Side-chain replacements in a nanobody against an Immunity protein 35 domain

Our target is a bacterial Immunity protein 35 domain-containing protein: MVTRNQARHLVRSQLKGCTAEIGCEVEIIDSATLERPLGWVFFYQSREFLLTGNSSSRLAGNAPLIVNRHSGRISVTGTAEPVEEYIARYEASLASGAD

Our starting nanobody, numbered sequentially like the target, is: EVQLVESGGRLVRTGGSLRLSCAASGRTFSIDVMGWFRQAPGKEREVVAAIMMSSGSTWHADFVKGRFTISRDNAKNTVYLQMNSLKPEDTAVYYCAASSGKWTKDPNANYWGQGTQVTVSS

Structure prediction before any mutation:
């Protein structure tokens, strides 16, 4: 099992590893983190947007990341639907044994 | 809700230094970004510097780079603005501000302190 802080570090590491694909430095929005029985949902955004508010820096495809508290595995959601839909599908997949 | 209390504003001479402090209290767990704005007489309020409370990452406006430094002490929920090489044009009321999520220039979207006056004499 992982703690919330360990889960956050895993997400931070993955986001840093993807800096070239993302095209900018990003930060986790801690006030937005959701806790669920099976783990956490982390949200992130461009560091520049968070610090300056300039709309030109805002990321649009910044899908939230789910971390399973038992395995530490990160699952990427999406931005096409409300996050609740992605969370529900993830939780359903765990009940069927897919993760 | 969040309350912000600024301190440290005073009269200093050109070339002098000053440190502003801003202590946050209340629901501080919801704050992601803190920073400083300033407003000189007859001018619009402008952002001076900002800091991510979780990572310590900072941003400074070009007109203060090399002279002002924002920093934090998370144990005290406090941010500081170290102001060096002060010029008369730095004379303004300095406001501490805090936000959940993104930093915003909309004065109604941030939590604000009441301001502290900084005056730089020739």
């Amino acid at each position: 099992m992982v703690t919330r802080n360990q889960a956050r570090h895993l997400v931070r590491s993955q986001l840093k590893g993807c800096t070239a694909e993302i095209g900018c430095e990003v930060e986790i929005i801690d006030s937005a983190t959701l806790e669920r029985p099976l783990g956490w949902v982390f949200f992130y955004q461009s560091r520049e947007f968070l610090l300056t508010g300039n709309s030109s820096s805002r990321l649009a495809g910044n899908a939230p990341l789910i971390v399973n508290r038992h395995s530490g595995r990160i699952s990427v959601t999406g931005t096409a639907e409300p996050v609740e839909e992605y969370i529900a599908r993830y939780e359903a997949s765990l009940a069927s044994g897919a993760d | 809700e969040v309350q912000l209390v600024e301190s440290g504003g005073r009269l200093v001479r050109t070339g002098g230094s000053l440190r502003l402090s801003c202590a946050a209290s209340g629901r501080t767990f919801s704050i992601d970004v803190m920073g400083w704005f300033r407003q000189a007489p007859g001018k619009e309020r402008e952002v001076v510097a900002a800091i991510m409370m979780s990572s310590g990452s900072t941003w400074h406006a070009d007109f203060v780079k090399g002279r002002f430094t924002i920093s934090r002490d998370n144990a005290k929920n406090t941010v500081y603005l170290q102001m060096n090489s002060l010029k008369p044009e730095d004379t303004a009321v300095y406001y501490c501000a805090a936000s959940s999520g993104k930093w915003t220039k909309d004065p109604n979207a941030n939590y604000w302190g009441q301001g502290t006056q900084v005056t730089v004499s020739s």

Every structure and binding effect here is predicted by computer, not measured at the bench.

We begin with W103->V in the binder's CDR3 loop. The tryptophan rests against target L51 and T52, and its backbone hydrogen-bonds to that of target L50. With this replacement, the binder's predicted hold is about unchanged, so the starting design remains our parent, the best design so far. Valine only grazes target L50, and the contacts don't explain why giving up so much costs so little.

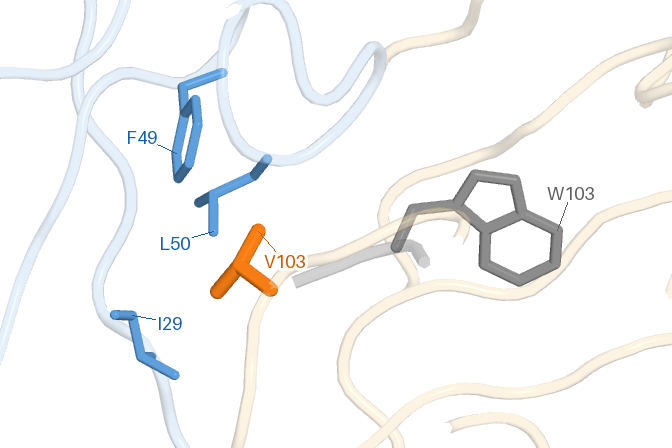
W103->V near target I29, F49 and L50, with the old binder laid onto the new pose, the old side chain gray, the new one orange and target residues blue. The close-ups each come from a single predicted structure, whose polar contacts are dashed; the text counts only contacts that most of the models share.

Round two is D32->Y, in CDR1. The aspartate hydrogen-bonds to the backbone of target D30 and S31, and to the S31 side chain. Set against the parent, the variant is predicted to bind far more weakly. No reliable pose emerges, perhaps because a bulky ring cannot reproduce the close hydrogen bonding of a small carboxylate.

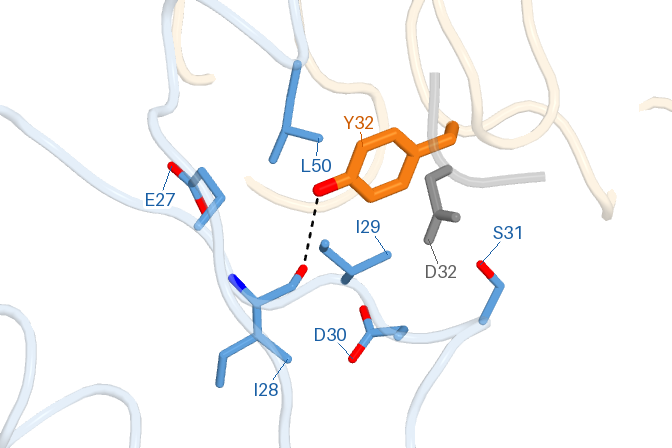
D32->Y beside target E27, I28, I29, D30, S31 and L50.

Next, D32->S puts serine in place of that same link to target D30 and S31. For this variant, the modelled interface binds far worse. Again the binder has no dependable placement. Being small and polar is apparently not enough, and we keep aspartate.

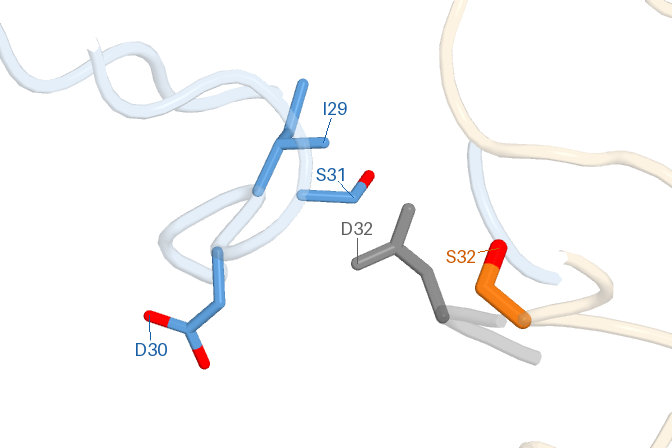
D32->S with target I29, D30 and S31.

Round four, W103->I, returns to the tryptophan lying along target L50, L51 and T52. What this does to predicted binding is improve it, and the variant becomes the parent. Isoleucine preserves the backbone bond to L50 and the packing against L51 and T52, while binder V33 now meets target L50. A more compact hydrophobic group may let the surfaces settle together.

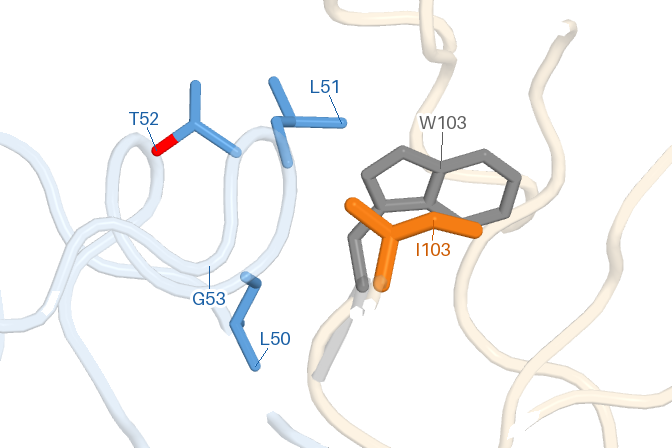
W103->I against target L50, L51, T52 and G53.

Next door, K102->L replaces a lysine that leans on target F49 and L50. Given this leucine, the binder is expected to bind worse, so lysine stays. Leucine touches the same residues, but binder I103 loses contact with target T52. The cost may lie in disturbing that neighbor.

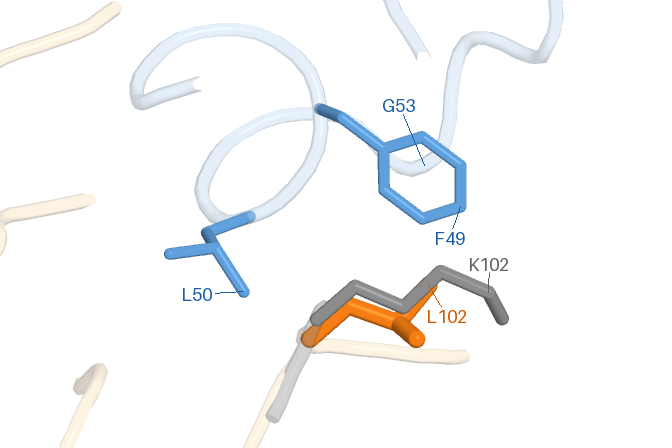
K102->L near target F49, L50 and G53.

Round six takes us to CDR2 with A50->Q, where the binder's alanine sits against target L51. With glutamine, the computed hold loosens greatly. There is no trustworthy pose to inspect, but a space that suits a methyl group plausibly cannot take a long polar side chain.

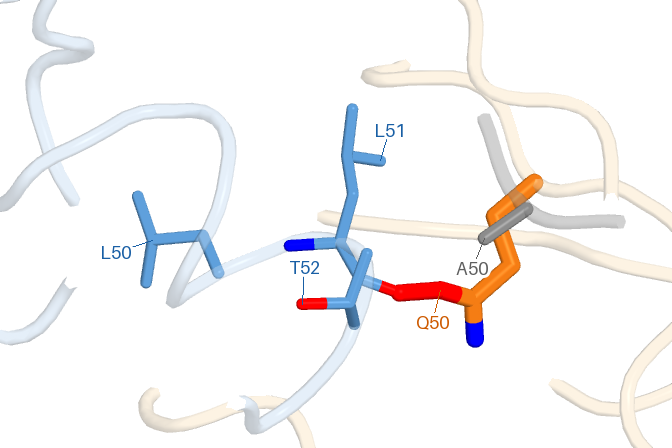
Binder A50->Q facing target L50, L51 and T52.

Now consider T58->G, at a CDR2 threonine that just brushes target L51. Variant and parent are predicted to bind about equally, and the parent stands. The glycine backbone hydrogen-bonds to target R47, while binder S57 loses its bond to target E27, so gain and loss may cancel.

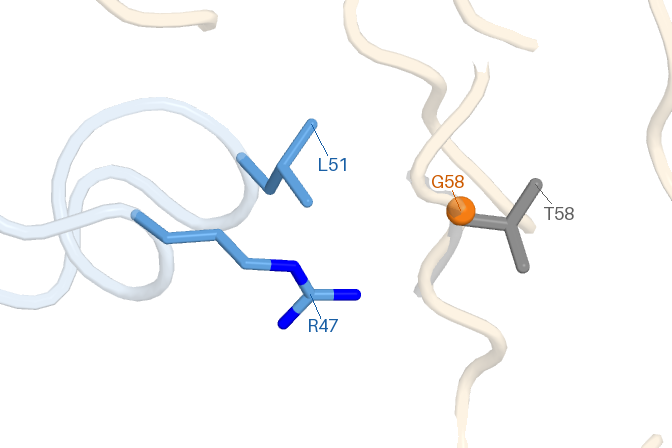
T58->G with target R47 and L51.

Round eight is S57->R. This CDR2 serine hydrogen-bonds to target E27 and R47, and also nestles against R47. The modelled interface binds better, and we carry arginine forward. It lies against R47 without those hydrogen bonds, bringing positive charges close together. The contacts don't readily explain the gain, though a longer side chain might offer enough packing surface to outweigh the repulsion.

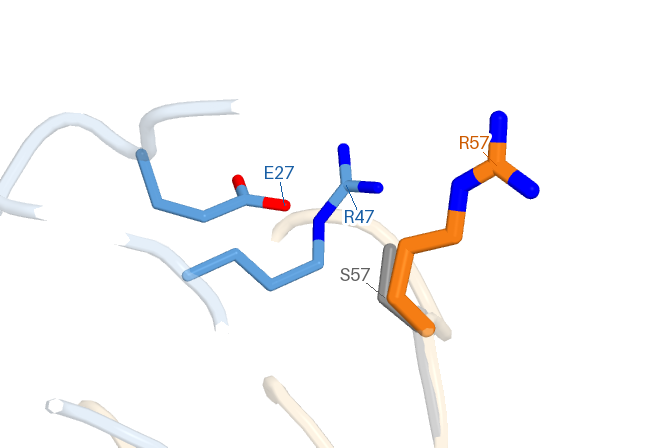
S57->R beside target E27 and R47.

Back in CDR3, I103->G removes the side chain that covers target L51 and T52, beside the backbone bond to target L50. The effect on predicted binding is a large reduction, and no convincing pose remains. Glycine offers nothing to pack with, and its flexibility may also unsettle the backbone pairing.

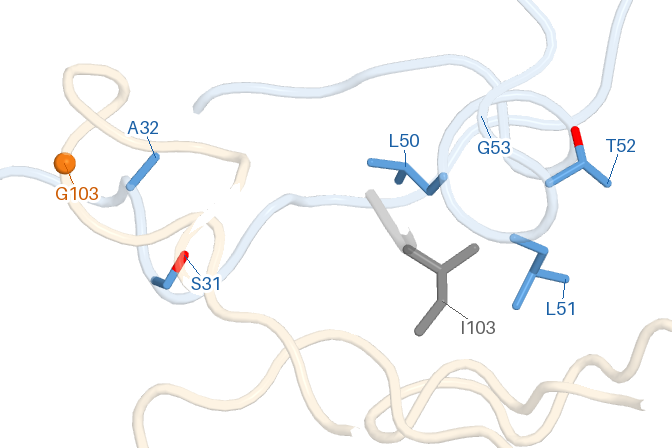
I103->G, with the variant laid onto the earlier design's pose, near target S31, A32 and L50 through G53.

In round ten, I103->V trims just one carbon from that contact with target L51 and T52. Given valine, the binder is expected to bind far worse, so isoleucine stays. The complex cannot be placed with confidence, and valine may simply be too short. Still, it matched tryptophan in the starting design, so the size of this drop may depend on the surrounding sequence.

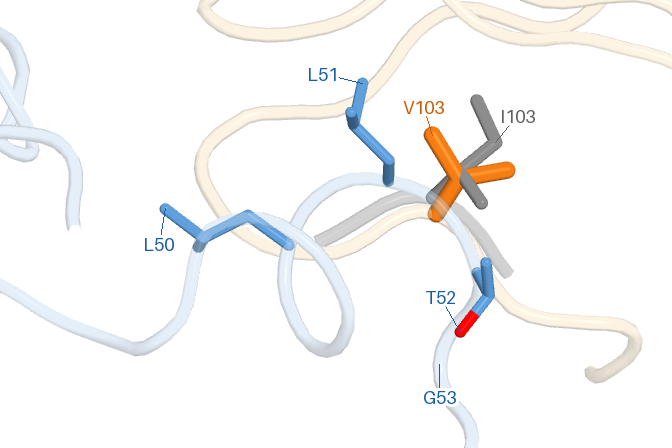
I103->V against target L50, L51, T52 and G53.

Then comes K102->P, again at the lysine resting on target F49 and L50. With proline, the predicted hold tightens, giving us a new parent. Proline touches the same pair. Since leucine does too and fares worse, the benefit probably comes from the ring restraining the loop beside binder I103, more than from hydrophobicity.

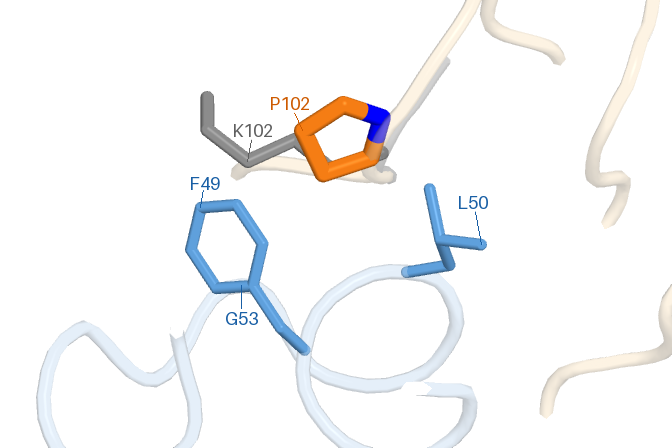
K102->P near target F49, L50 and G53.

Round twelve is S100->R, at a CDR3 serine that hardly reaches target S31. Compared with the parent, the variant has about the same computed affinity, and we leave it behind. Arginine does settle against S31, but that contact seems to add little.

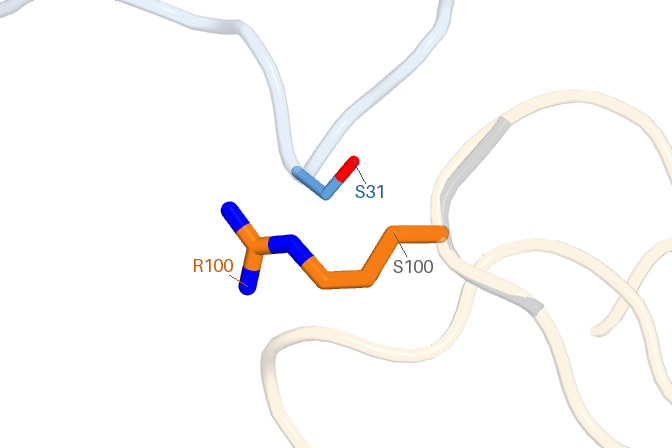
S100->R beside target S31.

With A50->L, we revisit the binder alanine that meets target L51. The interface is predicted to bind far worse, and it has no reliable arrangement. Hydrophobic leucine fares as poorly as polar glutamine, which points to size as the likely problem. Alanine stays.

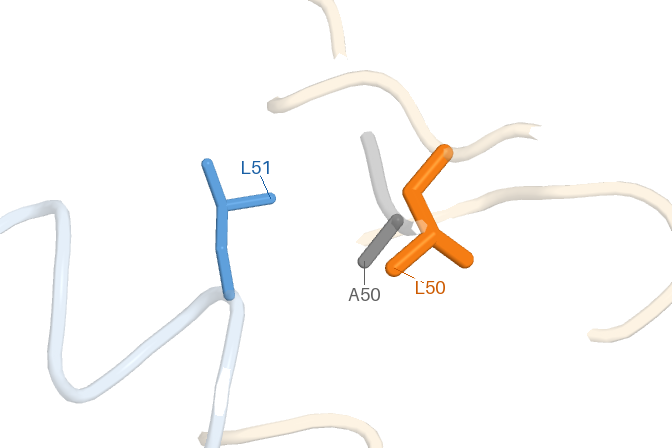
Binder A50->L facing target L51.

Round fourteen, S54->D, changes a CDR2 serine that hydrogen-bonds to target R8 in the current parent. This reduces predicted binding, so we keep serine. Aspartate forms salt bridges with target R8 and R12, and binder V33 picks up target L51, but the new carboxylate also lies near target E27. That repulsion, along with the cost of stripping water from a charge, may outweigh the gains.

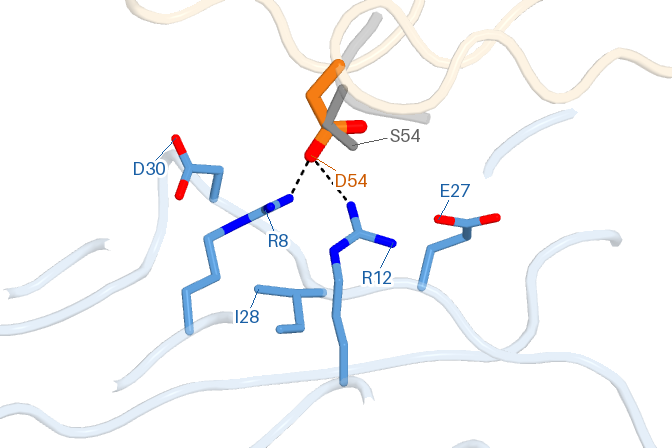
S54->D among target R8, R12, E27, I28 and D30.

Nearby, M52->R replaces a methionine that spans target E27, L50 and L51. If the binder is given this arginine, we expect it to bind far worse, and the parent stands. Of those partners, arginine keeps only L51, and binder D32 loses its bonds to the backbone of target D30 and S31. Binder R57 gains a salt bridge to target E27 and binder V33 reaches target L51, but these apparently cannot make up for the lost packing and anchoring.

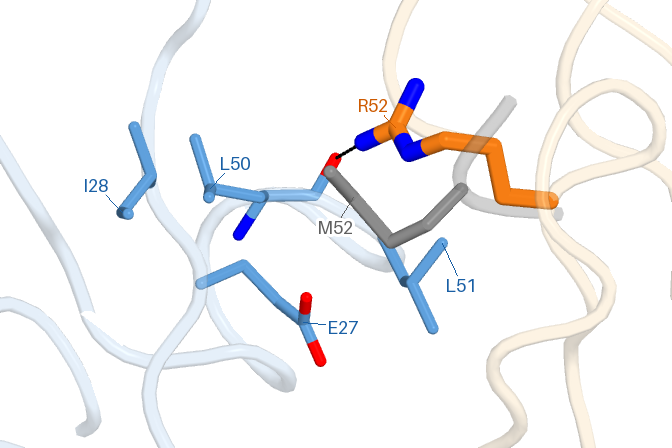
M52->R with target E27, I28, L50 and L51.

Round sixteen reverses a charge with R57->E, where the binder's arginine lies alongside target R47. With glutamate, the modelled hold is essentially unchanged, so arginine remains. Glutamate keeps the packing and adds a salt bridge to R47. When opposite charges do equally well, side-chain reach probably matters more than sign.

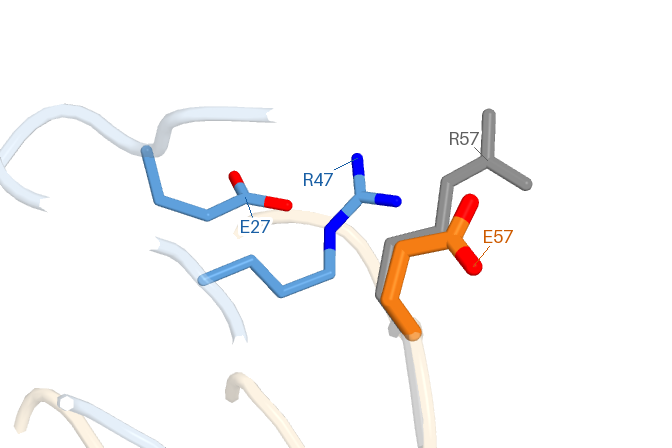
R57->E beside target E27 and R47.

Next is S100->Q, at the serine on the fringe of target S31. Variant and parent come out alike in predicted binding, and serine stays. Like arginine before it, glutamine makes fuller contact with S31, suggesting a position with room to spare and little to gain.

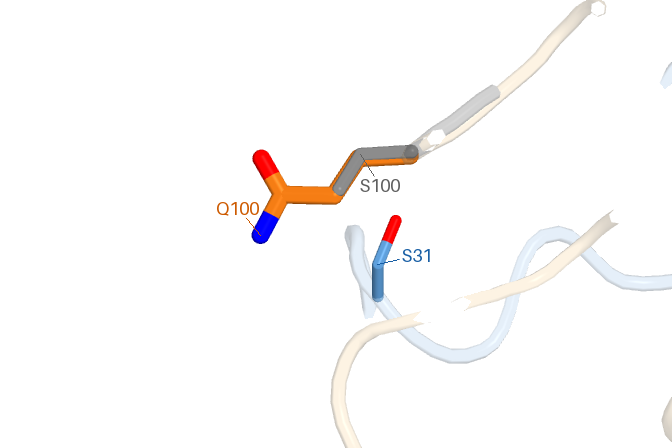
S100->Q beside target S31.

Round eighteen tries D32->S in the current parent. Here the aspartate touches target I29 and hydrogen-bonds to the D30 and S31 backbone and the S31 side chain, despite the nearby negative charge of D30. The variant's interface is predicted to bind far worse, so we retain aspartate. Once more no credible pose appears, suggesting that the gains elsewhere cannot stand in for these hydrogen bonds.

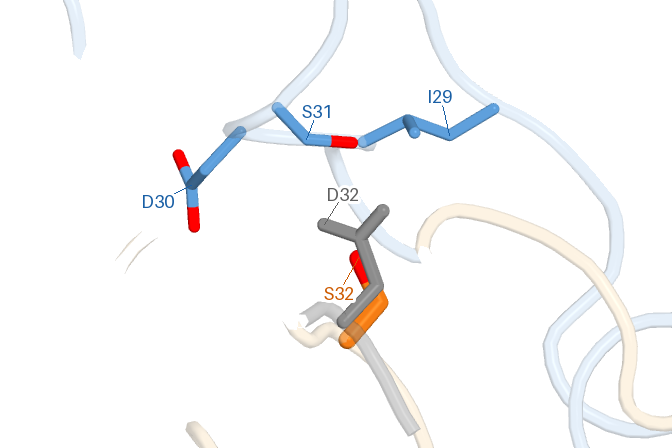
D32->S with target I29, D30 and S31.

The best design overall carries W103->I, S57->R and K102->P. Its interface is modelled with confidence, and it is predicted to bind far better than the start.

Here is its sequence: EVQLVESGGRLVRTGGSLRLSCAASGRTFSIDVMGWFRQAPGKEREVVAAIMMSSGRTWHADFVKGRFTISRDNAKNTVYLQMNSLKPEDTAVYYCAASSGPITKDPNANYWGQGTQVTVSS

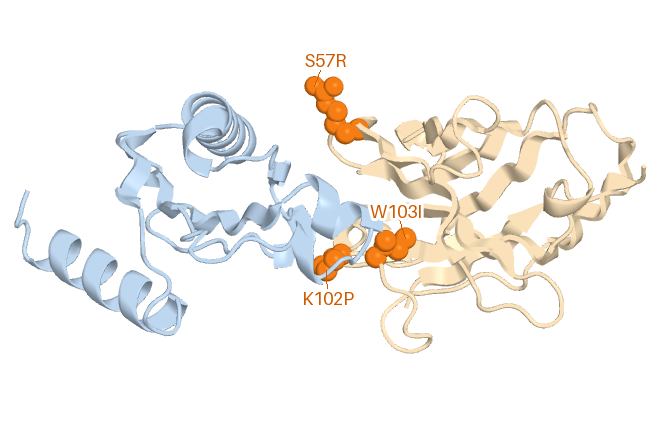
The whole final complex, with the target pale blue, the binder pale orange, and the changed binder side chains R57, P102 and I103 as orange spheres.

So what does this target want from a binder? The predictions favor a polar anchor together with closely fitted hydrophobic packing. The anchor is binder D32, whose carboxylate holds target D30 and S31. The packing centers on the target's helical stretch from F49 to T52, where the favored binder residues are a tiny alanine at 50, a flexible nonpolar methionine at 52, a rigid proline at 102, and an isoleucine at 103 whose backbone pairs with target L50. Binder V33 and W59 also meet this patch, and binder S55 hydrogen-bonds to target E27, though these positions go untested.

Elsewhere on the binder, the predictions favor neutral serine over aspartate at 54 and a long side chain of either charge at 57, while 58 and 100 tolerate the replacements tried. They argue against giving up D32, enlarging A50, putting arginine at 52 or leucine at 102, and shortening I103. They also caution against counting on a new salt bridge, since no variant that gains one here is predicted to bind better than its parent.